# Shaping a nanobody against an HNH domain-containing protein

A lone tryptophan, the only one in the target's sequence, sits in a helix at the site this nanobody covers. The target is an HNH domain-containing protein, and the site combines helical isoleucines and acidic residues with a glycine-rich loop and short strands.

The target sequence: MTDKELDHYNKQQYKKMLAKIKEDSGCVDCGISNHIILDFDHIRDKKYNVSRMIHDGFSWKAIKKEIEKCEVVCANCHRIRTHNRLAG

The starting nanobody: QVQLQESGGGLVQAGGSLRLSCAASGGTVKFAYMAWFRQAPGKAREFAAGISVRTGSTDYEDSVKGRFTISRDNAKNTMYLQMNSLKPEDTAVYYCAAPRFIFSDNLADEDNYDYWGKGTQVTVSS

Folding the sequences together gives this model.
Amino acid sequence: MTDKELDHYNKQQYKKMLAKIKEDSGCVDCGISNHIILDFDHIRDKKYNVSRMIHDGFSWKAIKKEIEKCEVVCANCHRIRTHNRLAG
Amino acid sequence: QVQLQESGGGLVQAGGSLRLSCAASGGTVKFAYMAWFRQAPGKAREFAAGISVRTGSTDYEDSVKGRFTISRDNAKNTMYLQMNSLKPEDTAVYYCAAPRFIFSDNLADEDNYDYWGKGTQVTVSS
Repeated sequence: MTDKELDHYNKQQYKKMLAKIKEDSGCVDCGISNHIILDFDHIRDKKYNVSRMIHDGFSWKAIKKEIEKCEVVCANCHRIRTHNRLAG
Repeated sequence: QVQLQESGGGLVQAGGSLRLSCAASGGTVKFAYMAWFRQAPGKAREFAAGISVRTGSTDYEDSVKGRFTISRDNAKNTMYLQMNSLKPEDTAVYYCAAPRFIFSDNLADEDNYDYWGKGTQVTVSS
């Protein structure tokens, strides 16, 4: 397996692992578990955008560390949270 | 700094019952799974029971199936372990534990757990 093929394989595995993590958690606000509409919402100390970390070549260890700062929320609840933060 | 706090341990005669509680305090971390581990004198700490917060699905170690019942009150963020038909071999320190996220299917492996209580002693006399 070439280095490029191994990198592609690892990225695909990390995507599957994130999907399972989101599904196991479900949206903390409403409970929906469809990973396709679930996001990681930072609740502290954001360093990276989790959705881009796999594409940007981060290790799984780094991805785990960043998602530990997050809650899982669906797109609708995430939008509501964002609105409420701005409305202050 | 999230803290897990066990209560309900004590001394009980064989055949008796105890109910353990685990409450989370000191933070806003929401757990996807919570578990009880136990450590008998001179032995490794071992998984006893666990519960999925989202689904309510339960897991039990074979030696406690049918005797122990794990449950959770999501509104109170509290997990319970009802222990019936207690035996001297159930004597152990019981620990409440939770992972931050479920990164592995092996939920019996204590290395996957990030938050631990201080433990509560359960002693079953013959």

All structures and outcomes here are computed, with each effect judged from a predicted interface and none measured. Numbering runs sequentially along each chain, without an antibody scheme.

At the start, the binder's CDR3 loop sets F101 and F103 against the target's I21 and I67, with F103 also reaching W60 and K64, while I102 rests on the target's D24. Each design changes the template, meaning the best binder so far. Changed residues are always the binder's, and the partners they touch are the target's.

1. The first design combines T28->S and V29->L in CDR1, S52->Y in CDR2 and N112->L in CDR3. T28 grazes E71, and the others have no consistent partner. The set is predicted to be damaging. The model cannot place this binder with confidence, and the old contacts do not explain why.

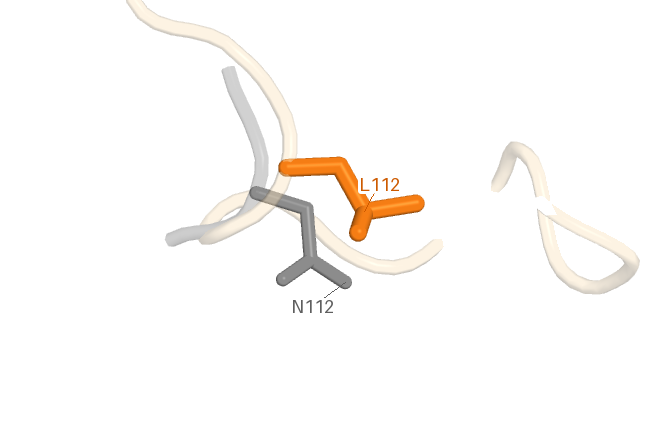
N112->L is laid onto the template's pose, with the old side chain gray, the new one orange and no target residue (blue in these close-ups) near enough to draw. These views use one predicted model apiece and draw its polar contacts as dashes; a bond that most other predictions lack is treated as absent in the text.

2. R54->Y replaces a CDR2 arginine that hydrogen-bonds to the backbone of E23 and D24 and leans on S33. The result is a poorer predicted binder, with no reliable pose. A rigid aromatic ring may fit badly among these backbone groups.

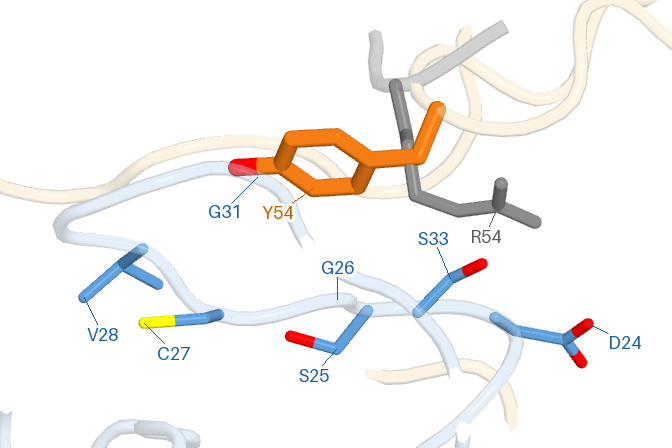
R54->Y is shown with the target's D24 through V28, G31 and S33.

3. In CDR3, R100->F removes a side chain at a position that hydrogen-bonds to the backbone of C70. This is predicted to be damaging, and the pose is uncertain. Phenylalanine's side chain cannot donate a hydrogen bond, which may be the cost.

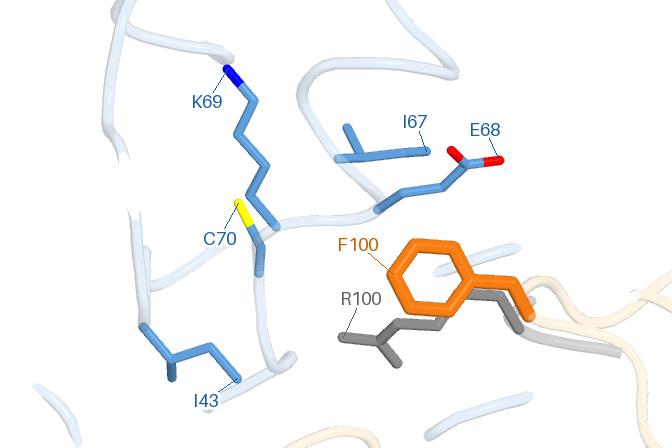
R100->F is laid onto the template's pose beside the target's I43 and I67 through C70.

4. V29->S and A32->T in CDR1 come with P99->I in CDR3. Only A32 reaches the target, brushing D24 and S25. This is a far better predicted binder and becomes the template. T32 settles against D24, and the binder's R54 gains a hydrogen bond to S33, while S29 and I99 make no lasting contact. Threonine may fill a small gap, though the three changes share the credit.

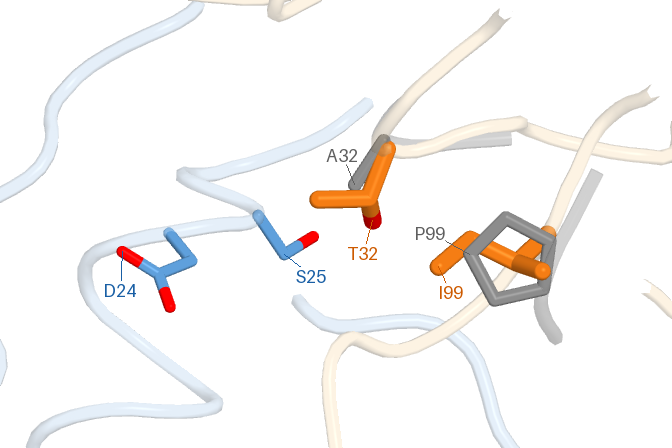
A32->T and P99->I are shown with the target's D24 and S25.

5. T28->S, K30->R and F31->N alter CDR1, alongside S104->T in CDR3. K30 lies against V28 and E71, T28 skims E71, and the other two have no regular contact. The prediction is for a poorer binder. R30 forms a salt bridge with E71 but leaves V28, and S28 loses its light touch. A new charge pair is evidently not enough to carry this combination.

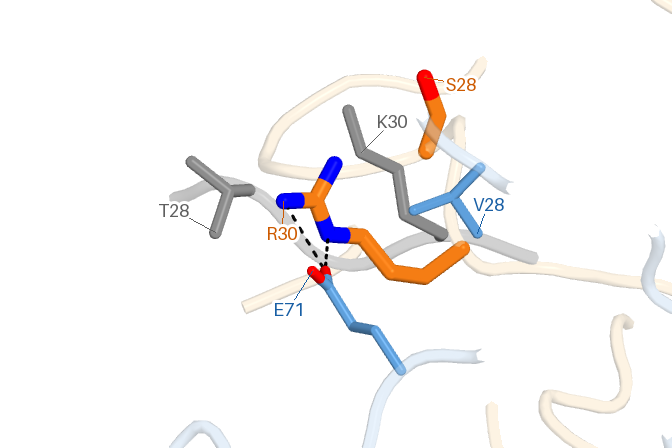
K30->R and T28->S are shown with the target's V28 and E71.

6. K30->R returns, now with F31->P, S52->Y and V53->I. Of the old residues, only K30 engages the target, at V28 and E71. The combination is predicted to be advantageous and is carried forward as the template. R30 hydrogen-bonds to the backbone of S25, and the binder's S29 gains a backbone hydrogen bond to E71. The other new residues have no steady partner, but proline may help by stiffening CDR1.

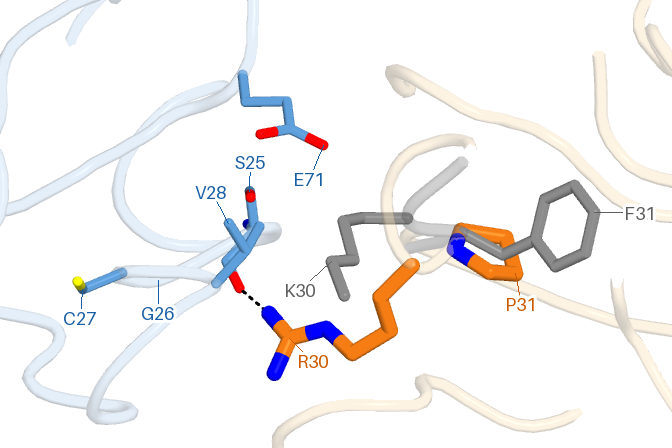
K30->R and F31->P are shown with the target's S25 through V28 and E71.

7. S29->G strips the side chain from a residue that touches E71 and bonds to it through its own backbone. The change is predicted to be damaging. Glycine keeps the hydrogen bond but loses the packing, and it may also loosen the loop.

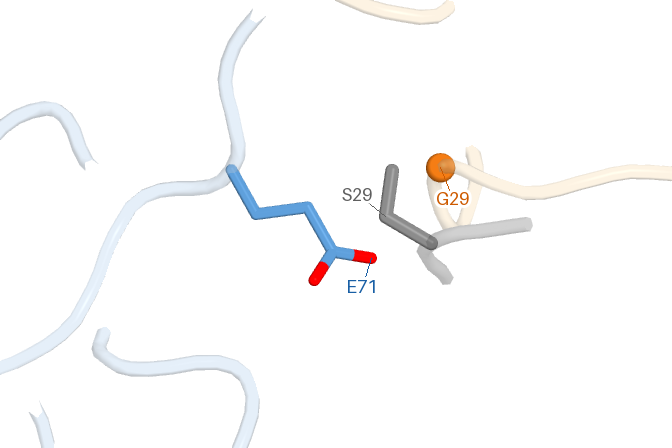
S29->G is shown beside the target's E71.

8. R30->L swaps out the arginine bonded to the S25 backbone. A poorer predicted binder results. Leucine finds no stable contact, which suggests that this position needs a long side chain with a polar tip.

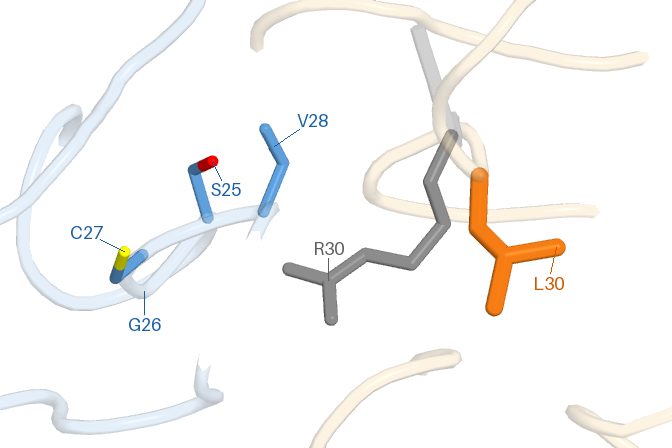
R30->L is shown with the target's S25 through V28.

9. F101->W enlarges a CDR3 ring that rests on I21, I67 and E68. The change is predicted to be severely damaging. Tryptophan keeps those partners and adds F40, C70 and V72, but the bond from the binder's S29 to E71 disappears. The larger ring may shift how the whole nanobody sits, so touching more residues need not mean fitting better.

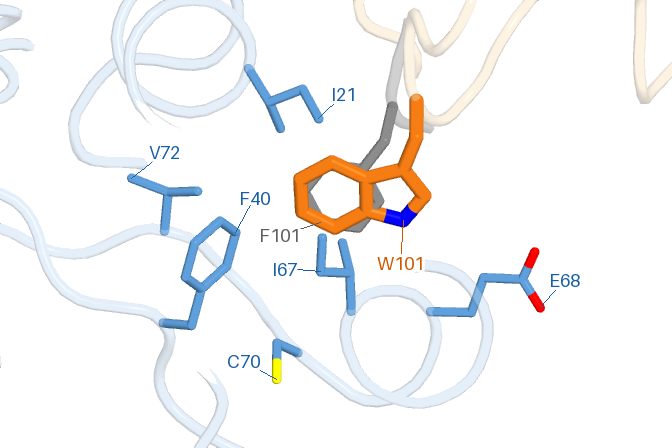
F101->W is shown with the target's I21, F40, I67, E68, C70 and V72.

10. T32->A restores the starting residue where threonine presses on D24. The reversal gives a poorer predicted binder. Alanine only grazes D24, supporting the idea that threonine's extra bulk contributed to the gain in design 4.

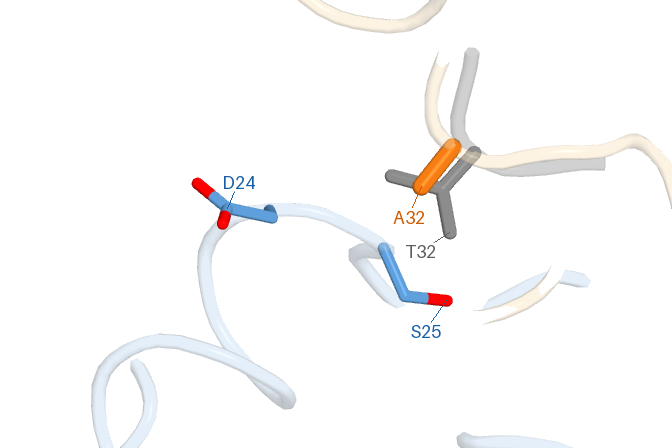
T32->A is shown with the target's D24 and S25.

11. R54->N shortens a side chain that now hydrogen-bonds to the E23 backbone and to S33, against which it also lies. This is predicted to be advantageous, and the design takes over as the template. N54 nestles against S25 and G31 and bonds to the G31 backbone, while the binder's R30 picks up V28. A compact amide probably suits this loop, where glycines leave the backbone accessible.

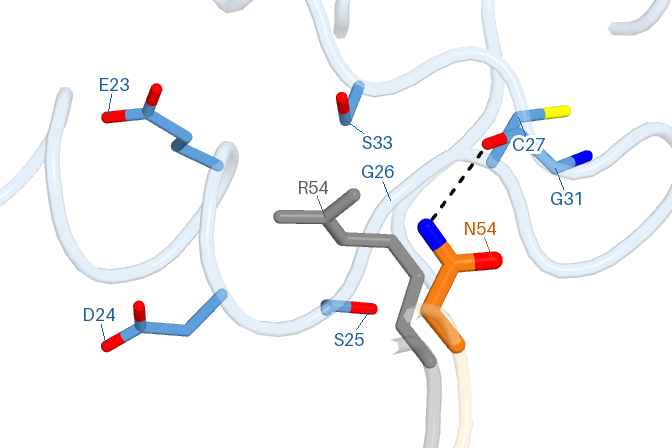
R54->N is shown with the target's E23 through C27, G31 and S33.

12. R30->G removes the side chain that bonds to the S25 backbone and covers V28. Predicted binding is much poorer. Glycine holds on to neither partner, and the binder's N54 loses its packing on G31. CDR1 and CDR2 seem to support each other along this target loop.

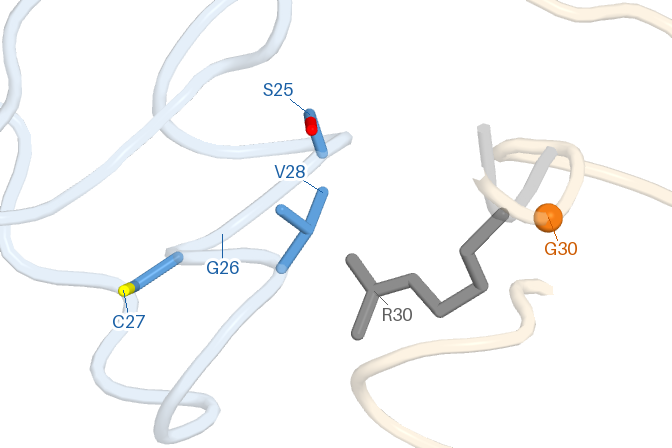
R30->G is shown with the target's S25 through V28.

13. N54->S trims the asparagine that touches S25 and bonds to the G31 backbone. This is a far poorer predicted binder. Serine bonds to the S25 backbone and touches G26 instead, and the binder's R30 slips off V28. Being small and polar is apparently insufficient, perhaps because serine cannot reach G31.

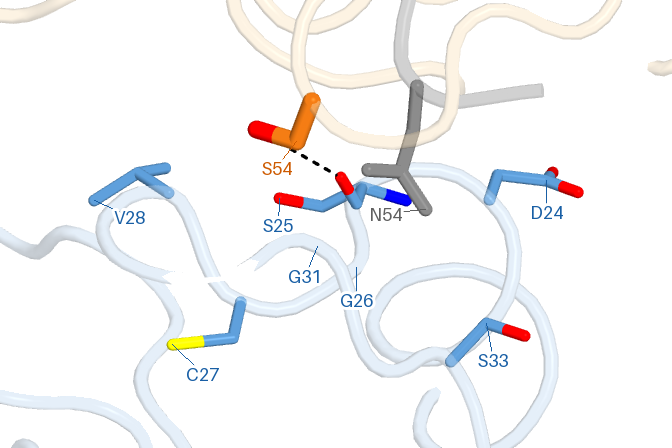
N54->S is shown with the target's D24 through V28, G31 and S33.

14. Y52->N replaces a CDR2 ring that, in the current template, lies on D24. The change is predicted to be strongly damaging. N52 bonds to the D24 backbone, the binder's N54 trades its G31 bond for one to S25, and F101 picks up C70, but R30 loses both S25 and V28. The tyrosine may hold its neighbors in register.

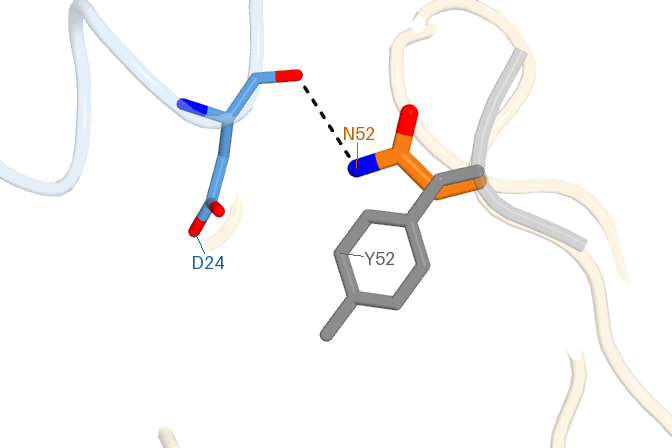
Y52->N is shown beside the target's D24.

15. S29->L, T32->A, Y52->R and N54->R arrive together. S29 hydrogen-bonds to E71, T32 touches D24 and S25, Y52 rests on D24, and N54 holds S25 and G31. The design is a much poorer predicted binder. L29 loses E71, A32 barely reaches D24, and R54 returns to E23 and S33, while the binder's R30 moves its backbone bond from S25 to V28. R52 lands near K20, where like charges may repel, though no single change can be blamed.

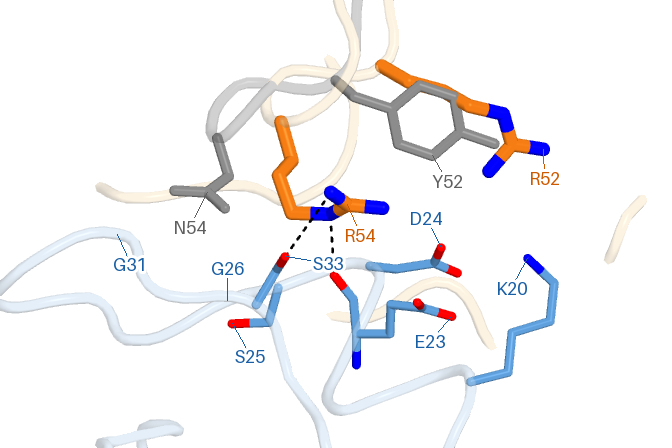
N54->R and Y52->R are shown with the target's K20, E23 through G26, G31 and S33.

16. P31->F, T32->A, I53->V and N54->R each restore a starting residue. P31 and I53 have no steady partners, whereas T32 meets D24 and S25, and N54 meets S25 and G31. Together they are predicted to be heavily damaging. A32 makes only faint contact, R54 goes back to E23 and S33, and the binder's R30 loses its S25 bond. These losses presumably outweigh any relief from the binder's R100 no longer sitting near the like-charged R44.

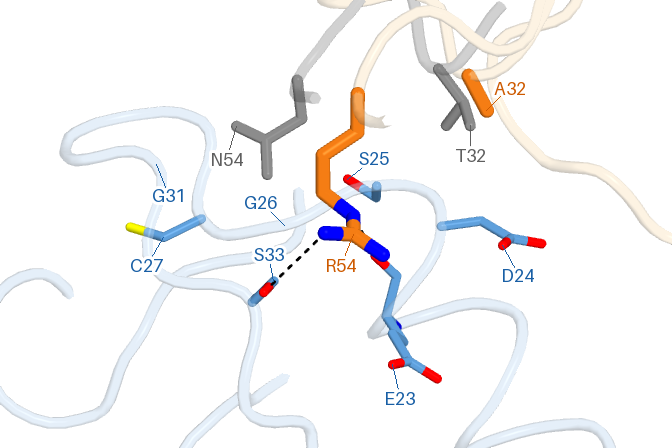
N54->R and T32->A are shown with the target's E23 through C27, G31 and S33.

17. S29->G, T32->S, Y52->I and F103->G span all three CDRs. The first three residues touch E71, the D24 and S25 pair, and D24 respectively, while F103 covers I21, K64, I67 and E68. Predicted binding falls sharply. G103 touches nothing consistently, and the other three only skim the surface. The binder's F101 also leaves E68, and its D114 comes near that acidic residue. Losing the F103 ring is a plausible cause, but it is not tested alone.

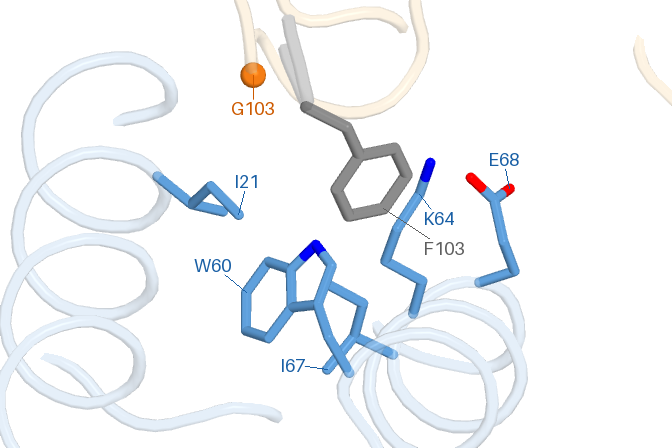
F103->G is shown with the target's I21, W60, K64, I67 and E68.

The best design overall is design 11, which keeps the changes from designs 4 and 6. It is a far better predicted binder than the start, with a confidently modelled interface.

Its sequence: QVQLQESGGGLVQAGGSLRLSCAASGGTSRPTYMAWFRQAPGKAREFAAGIYINTGSTDYEDSVKGRFTISRDNAKNTMYLQMNSLKPEDTAVYYCAAIRFIFSDNLADEDNYDYWGKGTQVTVSS

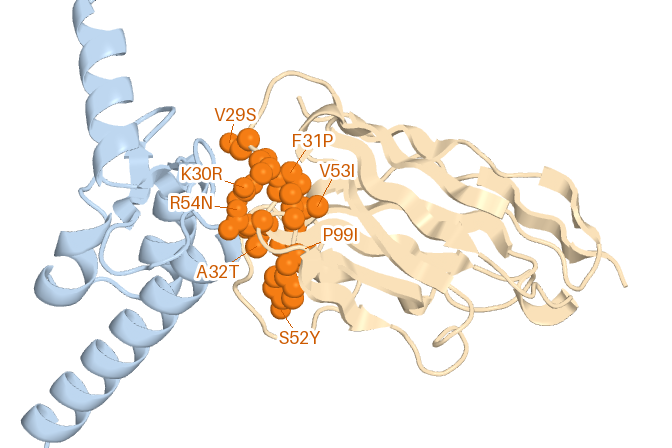
The final complex shows the target in pale blue and the binder in pale orange, with side chains that differ from the start as orange spheres.

For this target, the predictions favor a hydrophobic CDR3 on the helices, with F101 and F103 over the target's I21, I67 and E68, and I102 on its D24. They also favor keeping R100, which bonds to the backbone of the target's E68 and C70, despite its closeness to the target's R44.

Along the target's stretch from D24 to G31, they favor closely sized side chains: threonine at binder position 32 and tyrosine at 52 for packing, and arginine at 30 and asparagine at 54 for hydrogen bonds to the backbone. A serine at 29 secures the target's E71.

They disfavor tryptophan at 101, phenylalanine at 100, leucine or glycine at 30, tyrosine or serine at 54, and shrinking 29, 32 or 52. Glycine at 103 and a positive charge at 52 also look risky, though both appear only alongside other changes.